Mutating a minibinder against a PaaX family regulator

The target is a PaaX family transcriptional regulator C-terminal domain-containing protein from Micromonosporaceae, possibly just one domain of it: MRTRLRWSGFGTLRPGVWISTHTDRAQDAEIVLREAGVFEDCQIFRSEYLTGGDPSVIVRQAWDLDDVEQEYEAFLSGFTRQPSNDPLVRSTRLVHAWRRLALLDPALPMELLPARWIGARATKLFRRQRANWLPTAAQEWERISSQAR

The starting design is a 92-residue helical minibinder: SIKELLEFPFHIMDLLEFLSEESRDRALDLIDENIEEIERADPGDFSEEDFLFSIVSAANAARSTSNPRMRARLERVKEVLQRRLAAARAAQ

Predicted structure:
């Protein structure tokens, strides 16, 4: 249950209590809870943080940002370790890996993130690489499709 | 492979805006064929985790895309996977 909710960016405040910054992800949580057979025993709320305590404490309780950072590190290293020479394969792996991160990342405001948050660097790399490779991969896809006879 | 079968619609979604209109139409038709392949695949070849991740991913992508033709196909992918997961559980 906890692992599956983390796919949608939910953090754990305490046992049995999850939170997300993505209010549109309530539907994703519903899917997970229904497939686990426990939806009827759960309540889902929309709320606002108003005051009380230090927001950075809540972030550290709810999310393991080191785990998210490790996923970003793996993403960044994947471009240099064993790259494919095929631009279609490279762009496909790039976008697929990024989709997984976008679901996992809680997308916290910059004020609540650690200094030198790796997500910002990874986002810049992804955008640059997408702009460089995706159009070329699309041209390769169109070439292959026309040759498929 | 099973993983490639489940990932195909998302690969097309990512490339769609860079394709010509003719290629875009053909790509959407290929998603329809991919859905039929998912329906025919042996449920035992898919893990429950793979099904659930793909269902959540398709639902999220359907809400995010501005292309109604792509949205319709992502909704269909979600529905097919939900039926397949239910069938796999019933076979237990």
């Amino acid at each position: 249950m906890r692992t599956r909710l983390r796919w949608s960016g939910f953090g754990t405040l305490r046992p049995g209590v999850w939170i997300s910054t993505h209010t549109d992800r309530a539907q994703d949580a519903e899917i997970v809870l229904r497939e686990a057979g426990v939806f009827e025993d759960c309540q889902i709320f929309r709320s606002e943080y108003l005051t009380g305590g230090d927001p950075s404490v809540i972030v550290r309780q709810a999310w393991d940002l080191d785990d998210v950072e490790q996923e970003y590190e793996a993403f960044l290293s994947g471009f240099t370790r064993q790259p494919s020479n095929d631009p279609l394969v490279r762009s496909t792996r790039l976008v697929h890996a990024w989709r997984r991160l976008a679901l996992l990342d809680p997308a916290l405001p910059m004020e609540l993130l650690p200094a030198r948050w790796i997500g910002a660097r990874a986002t810049k790399l992804f955008r640059r690489q997408r702009a460089n490779w995706l159009p070329t991969a699309a041209q390769e896809w169109e070439r292959i499709s026309s040759q498929a006879r | 492979s099973i993983k490639e079968l489940l990932e195909f619609p998302f690969h097309i979604m990512d490339l769609l805006e860079f394709l010509s209109e003719e290629s875009r139409d053909r790509a959407l038709d290929l998603i329809d064929e991919n859905i039929e392949e998912i329906e025919r695949a042996d449920p035992g070849d898919f893990s429950e985790e793979d099904f659930l991740f793909s269902i959540v991913s398709a639902a999220n992508a359907a809400r995010s895309t501005s292309n109604p033709r792509m949205r319709a196909r992502l909704e269909r992918v979600k529905e097919v996977l939900q039926r397949r997961l239910a069938a796999a559980r019933a076979a237990q």

The site is mostly helical, taking in parts of target residues 24–35, 88–103 and 130–146, plus Arg6 and Trp7 in a loop. It mixes hydrophobic side chains with charges of both signs.

Nothing here is measured in a lab, so every structure and outcome is a computed prediction. Each variant is built on and compared with the template, the best design so far. Mutations always refer to the binder. The starting design cannot be placed on the target with confidence, so its contacts are unknown.

1. Leu85Phe puts an aromatic ring in place of a helix 4 leucine. Under this mutation, the interface is predicted to become neither stronger nor weaker. The binding mode is still uncertain, and the template stays.

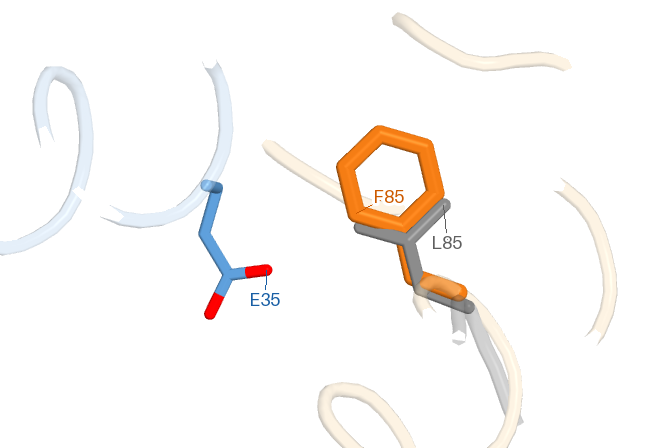
Leu85Phe near target Glu35, with the old side chain gray, the new one orange and target residues blue. Each close-up shows one of several predicted models, with close polar atoms joined by dashes; the discussion ignores those that don't recur across predictions.

2. Glu48Lys reverses a charge in helix 3. There is reason to expect that it makes binding weaker. With neither design reliably docked, no contact explains why, and the glutamate stays.

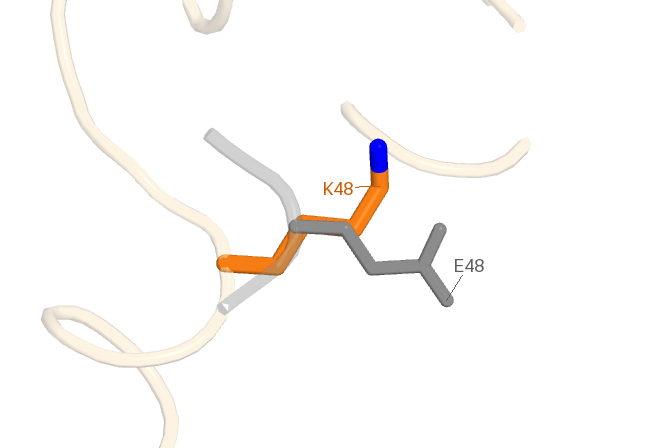
Glu48Lys, with no target residue close enough to draw.

3. Arg63Gln + Leu85Asp removes a positive charge from helix 3 and adds a negative one to helix 4. What the pair does to predicted binding is weaken it. The placement remains unresolved, neither mutation can be singled out, and both are dropped.

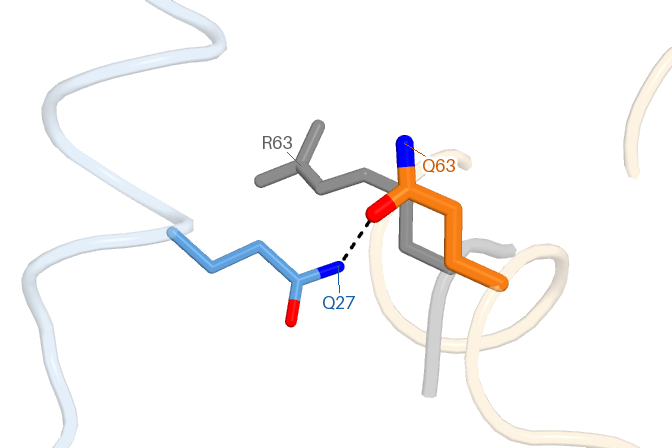
Arg63Gln beside target Gln27.

4. Asp14Arg trades a short acidic side chain in helix 1 for a long basic one. The modelled interface becomes weaker, so Asp14 stays. Repulsion from the site's arginines is conceivable, but no trustworthy structure shows it.

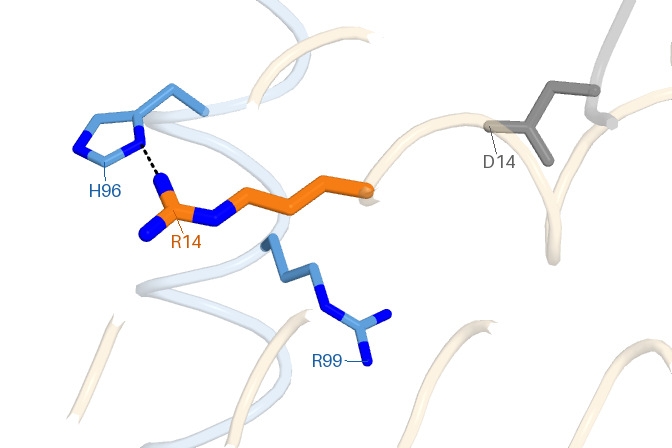
Asp14Arg with target His96 and Arg99.

5. Glu7Tyr + Leu19Tyr + Glu49Met puts tyrosines in helix 1 and the following loop, and a methionine in helix 3. We can expect binding to be about the same. The added hydrophobic surface brings no definite pose, and the template is unchanged.

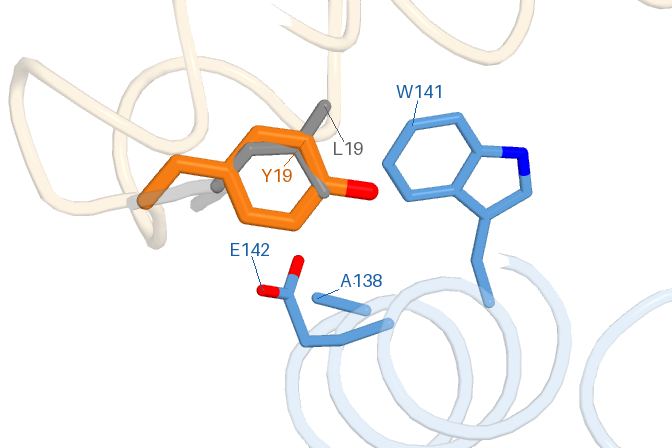
Leu19Tyr with target Ala138, Trp141 and Glu142.

6. Phe10Gln + His11Ala + Leu15Ala strips two rings and a leucine from helix 1. The predicted effect is to weaken binding. Lost packing surface is a plausible cause, though the docking is too uncertain to tell. None of the three is kept.

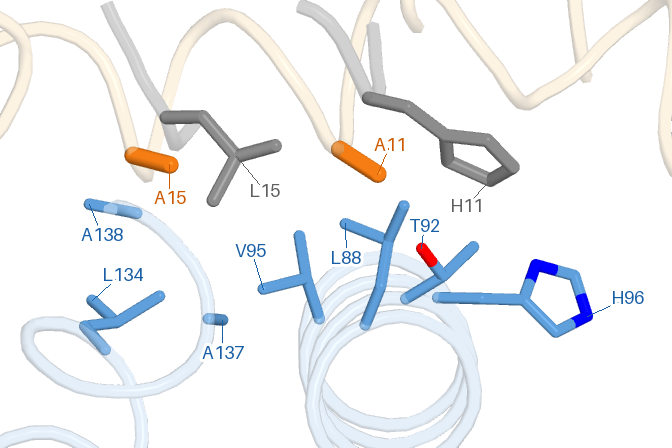
Leu15Ala and His11Ala among target residues including Leu88, Thr92, Val95 and Leu134.

7. Asp14Lys + Phe53Leu + Leu85Ile reverses the charge at 14 and exchanges hydrophobic residues in helices 3 and 4. Under these mutations, the computed interface becomes weaker and remains ill defined, so they are discarded. Both variants with a basic residue at 14 fare worse, though here the other changes could be responsible.

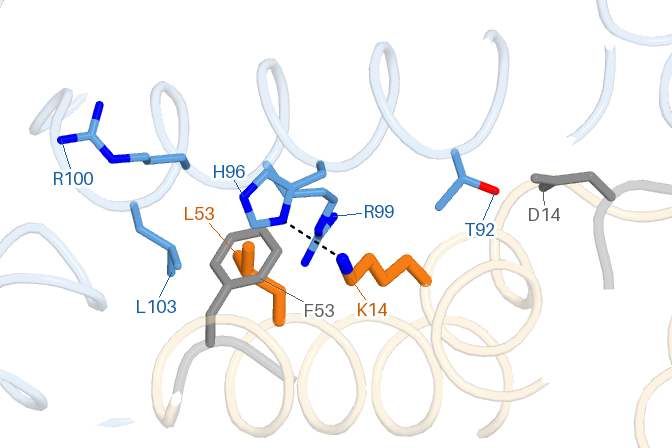
Phe53Leu and Asp14Lys with target Thr92, His96, Arg99, Arg100 and Leu103.

8. Ile12Leu + Ser57Ala moves a side-chain branch in helix 1 and removes a hydroxyl in helix 3. There is reason to expect stronger binding, and this variant becomes the template. A credible pose now appears, with Leu12 resting against target Trp141 and Ala57 just grazing target Leu103. Both new residues favor helices more than the old ones, so they may steady the binding face, but their contributions cannot be separated.

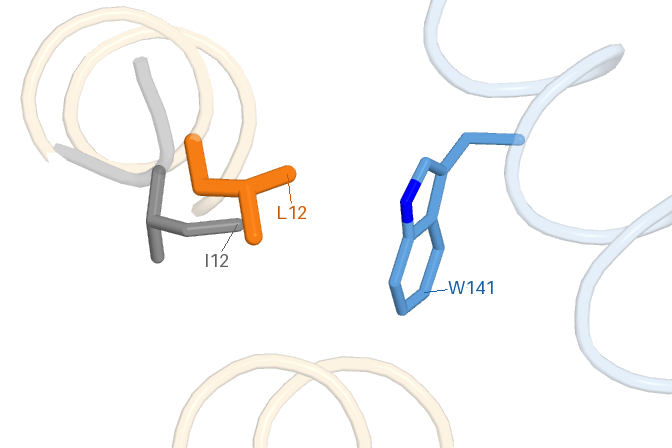
Ile12Leu beside target Trp141.

9. Arg63Gln, now on its own, replaces a helix 3 arginine that lies against target Gln27 and forms a salt bridge with Asp28. What it does to modelled binding is weaken it, and the pose becomes uncertain again. Glutamine can hydrogen bond but has no charge to pair with Asp28, which suggests that the salt bridge helps position the helix. Arg63 stays.

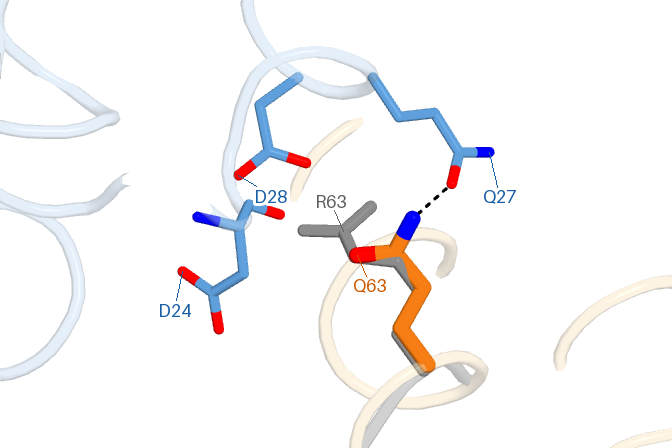
Arg63Gln with target Asp24, Gln27 and Asp28.

10. Phe18Arg + Ala59Thr changes a helix 1 ring that covers target Leu134 and Pro135, and a helix 3 alanine that brushes Asp28 and Ile31. The interface is predicted to become far weaker, with no reliable placement left. Arginine probably suits that nonpolar patch poorly, while the branched threonine may crowd its neighbors or strain its helix. Neither is kept.

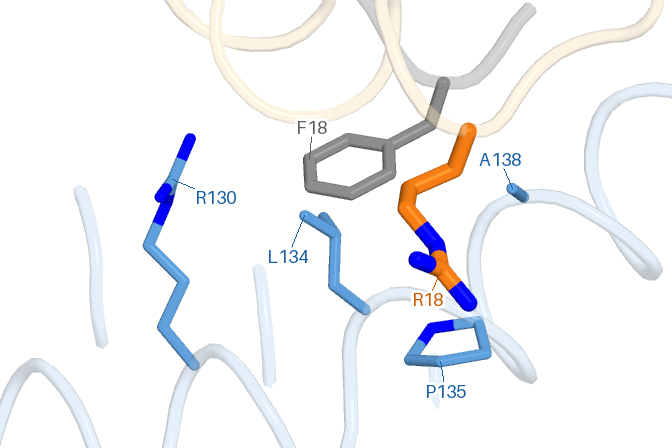
Phe18Arg with target Arg130, Leu134, Pro135 and Ala138.

11. Phe18Asp + Glu49Arg + Phe53Tyr alters the same ring and two helix 3 residues. Glu49 touches target Trp7 and forms a salt bridge with Arg4, while Phe53 sits against Trp7, Arg100 and Leu103. Binding is expected to be weaker, and the binder again lacks a settled position. A charge facing Leu134, repulsion from Arg4 or a poorly accommodated tyrosine hydroxyl could each contribute. The template stands.

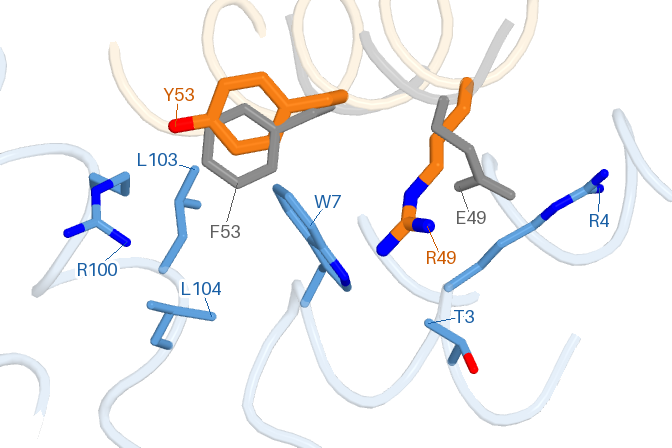
Phe53Tyr and Glu49Arg with target residues including Arg4, Trp7, Arg100 and Leu103.

12. Asn60Asp puts a charge on a helix 3 residue that hydrogen bonds to target Asp28 and contacts Leu103. The computed effect is to weaken binding, so Asn60 stays. Asp60 keeps Leu103 and gains a salt bridge with target Arg25, but it trades the hydrogen bond for a like charge beside Asp28, the likely problem. Elsewhere, binder Arg63 gains hydrogen bonds, while binder Glu17 loses its salt bridge with target Arg130 and binder Val56 leaves target Trp7.

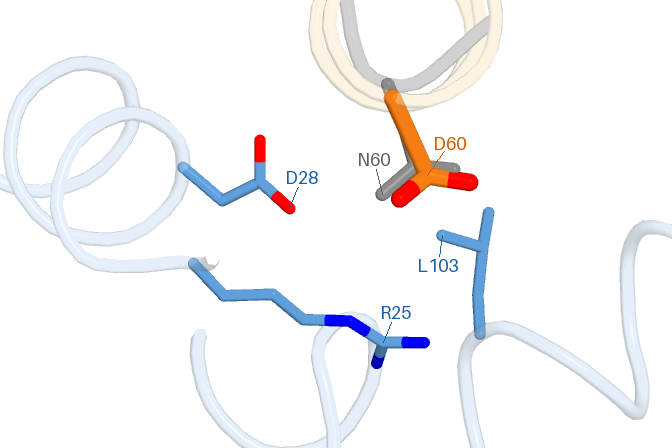
Asn60Asp with target Arg25, Asp28 and Leu103.

13. Asp14Ala + Leu30Glu + Phe53Met spans three helices. Asp14 touches target Val95 and forms a salt bridge with Arg99, Leu30 in helix 2 lies on Trp141, and Phe53 meets Trp7, Arg100 and Leu103. Under these mutations, the predicted interface becomes far stronger, and all three enter the template.

The new residues pack against the same partners, while the Arg99 salt bridge disappears and binder Glu49 stops packing on target Arg4. These contacts do not explain so large a gain. Alanine may suit Val95 better than a carboxylate does, and flexible methionine may fit more closely than a ring, but no mutation is isolated.

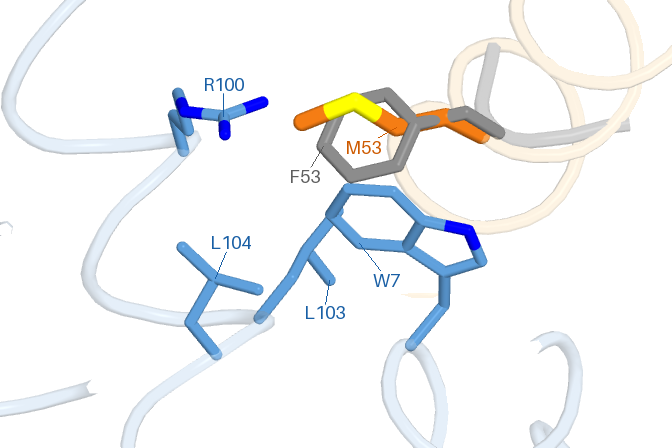
Phe53Met with target Trp7, Arg100, Leu103 and Leu104.

14. Leu15Met + Phe18Val changes two helix 1 residues. Leu15 contacts target Leu134, Ala137 and Ala138, and Phe18 covers Arg130, Leu134 and Pro135. There is reason to expect far weaker binding, and the pair is dropped. Met15 reaches additional partners, Leu88 and Trp141, but Val18 only skims Leu134 and Ala138. Valine seems too small to replace the ring, although methionine may also disturb the fit.

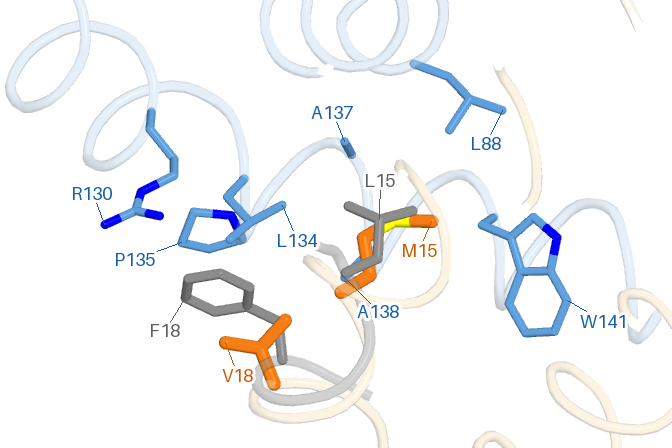
Leu15Met and Phe18Val with target residues including Leu88, Arg130, Leu134, Pro135 and Trp141.

15. Phe8Thr replaces a helix 1 ring that has no lasting contact with the target. What it does to predicted binding is strengthen it, giving a new template. Thr8 makes no consistent contact either, so the effect is presumably indirect, perhaps a small adjustment in how the helices sit. Binder Leu15 now reaches target Trp141 and binder Glu49 hydrogen bonds to target Trp7, while binder Arg26 stops packing on target Trp141 and Ser145.

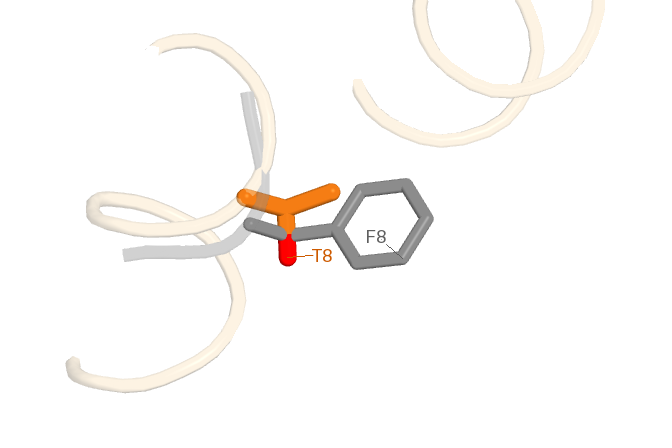
Phe8Thr, with no target residue near enough to show.

16. Glu7Met + Phe18Met + Ser23Ile replaces a glutamate that rests on target His96, the ring over Arg130, Leu134 and Pro135, and a helix 2 serine that hydrogen bonds to Glu142. The modelled interface becomes far weaker, so the template stays. The binder shifts: Met7 and Ile23 find no stable partners, Met18 moves toward target Ser91, Thr92 and Val95, and binder His11 loses its hydrogen bond to Ser91. Removing the ring and the serine's hydroxyl together may leave helix 1 poorly anchored.

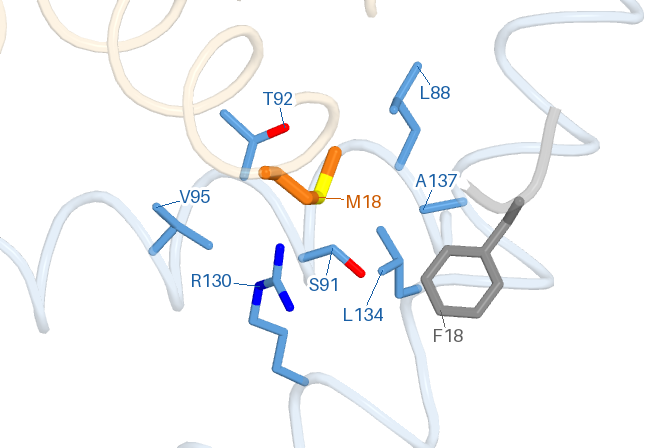
Phe18Met with target residues including Ser91, Thr92, Val95, Arg130 and Leu134.

The best design is variant 15, which carries Phe8Thr + Ile12Leu + Asp14Ala + Leu30Glu + Phe53Met + Ser57Ala. It has a confidently modelled interface and is predicted to bind far better than the start: SIKELLETPFHLMALLEFLSEESRDRALDEIDENIEEIERADPGDFSEEDFLMSIVAAANAARSTSNPRMRARLERVKEVLQRRLAAARAAQ

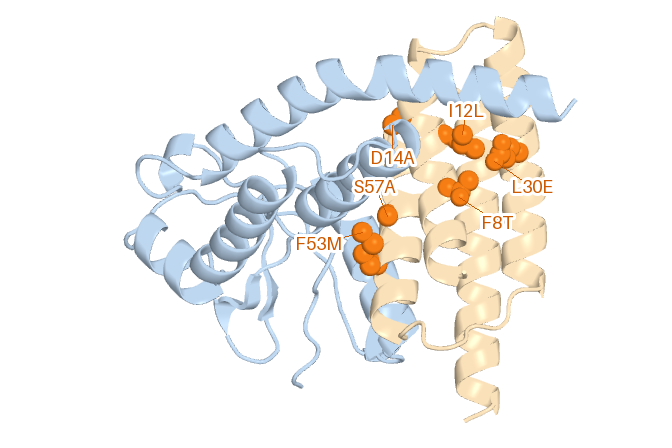
The final complex, with the target pale blue, the binder pale orange and the mutated side chains as orange spheres.

The predictions favor a binder with two hydrophobic contact patches. In the first, binder Leu12, Leu15 and Leu19 gather around target Trp141, a small Ala14 meets Val95, and Phe18 covers Leu134 and Pro135. Every variant that replaces Phe18 is predicted to bind worse, though each carries other mutations too. In the second, binder Leu52, Met53 and Val56 pack against target Trp7, with Val56 also reaching Ile31 and Leu103.

Around these patches, the models favor matched polar partners. The clearest case is target Asp28, which prefers a neutral hydrogen bond donor at binder position 60 and a positive charge at 63. Less directly tested are the hydrogen bonds from binder His11 to target Ser91, Ser23 to Glu142 and Glu30 to Trp141, and the salt bridges from binder Glu17 to target Arg130, Glu49 to Arg6 and Arg89 to Glu35.

The predictions argue against an acid at 60, loss of the charge at 63, a basic residue at 14 and, less directly, a small, charged or flexible residue at 18. Away from the contact surface, they prefer threonine to phenylalanine at 8 and glutamate to lysine at 48.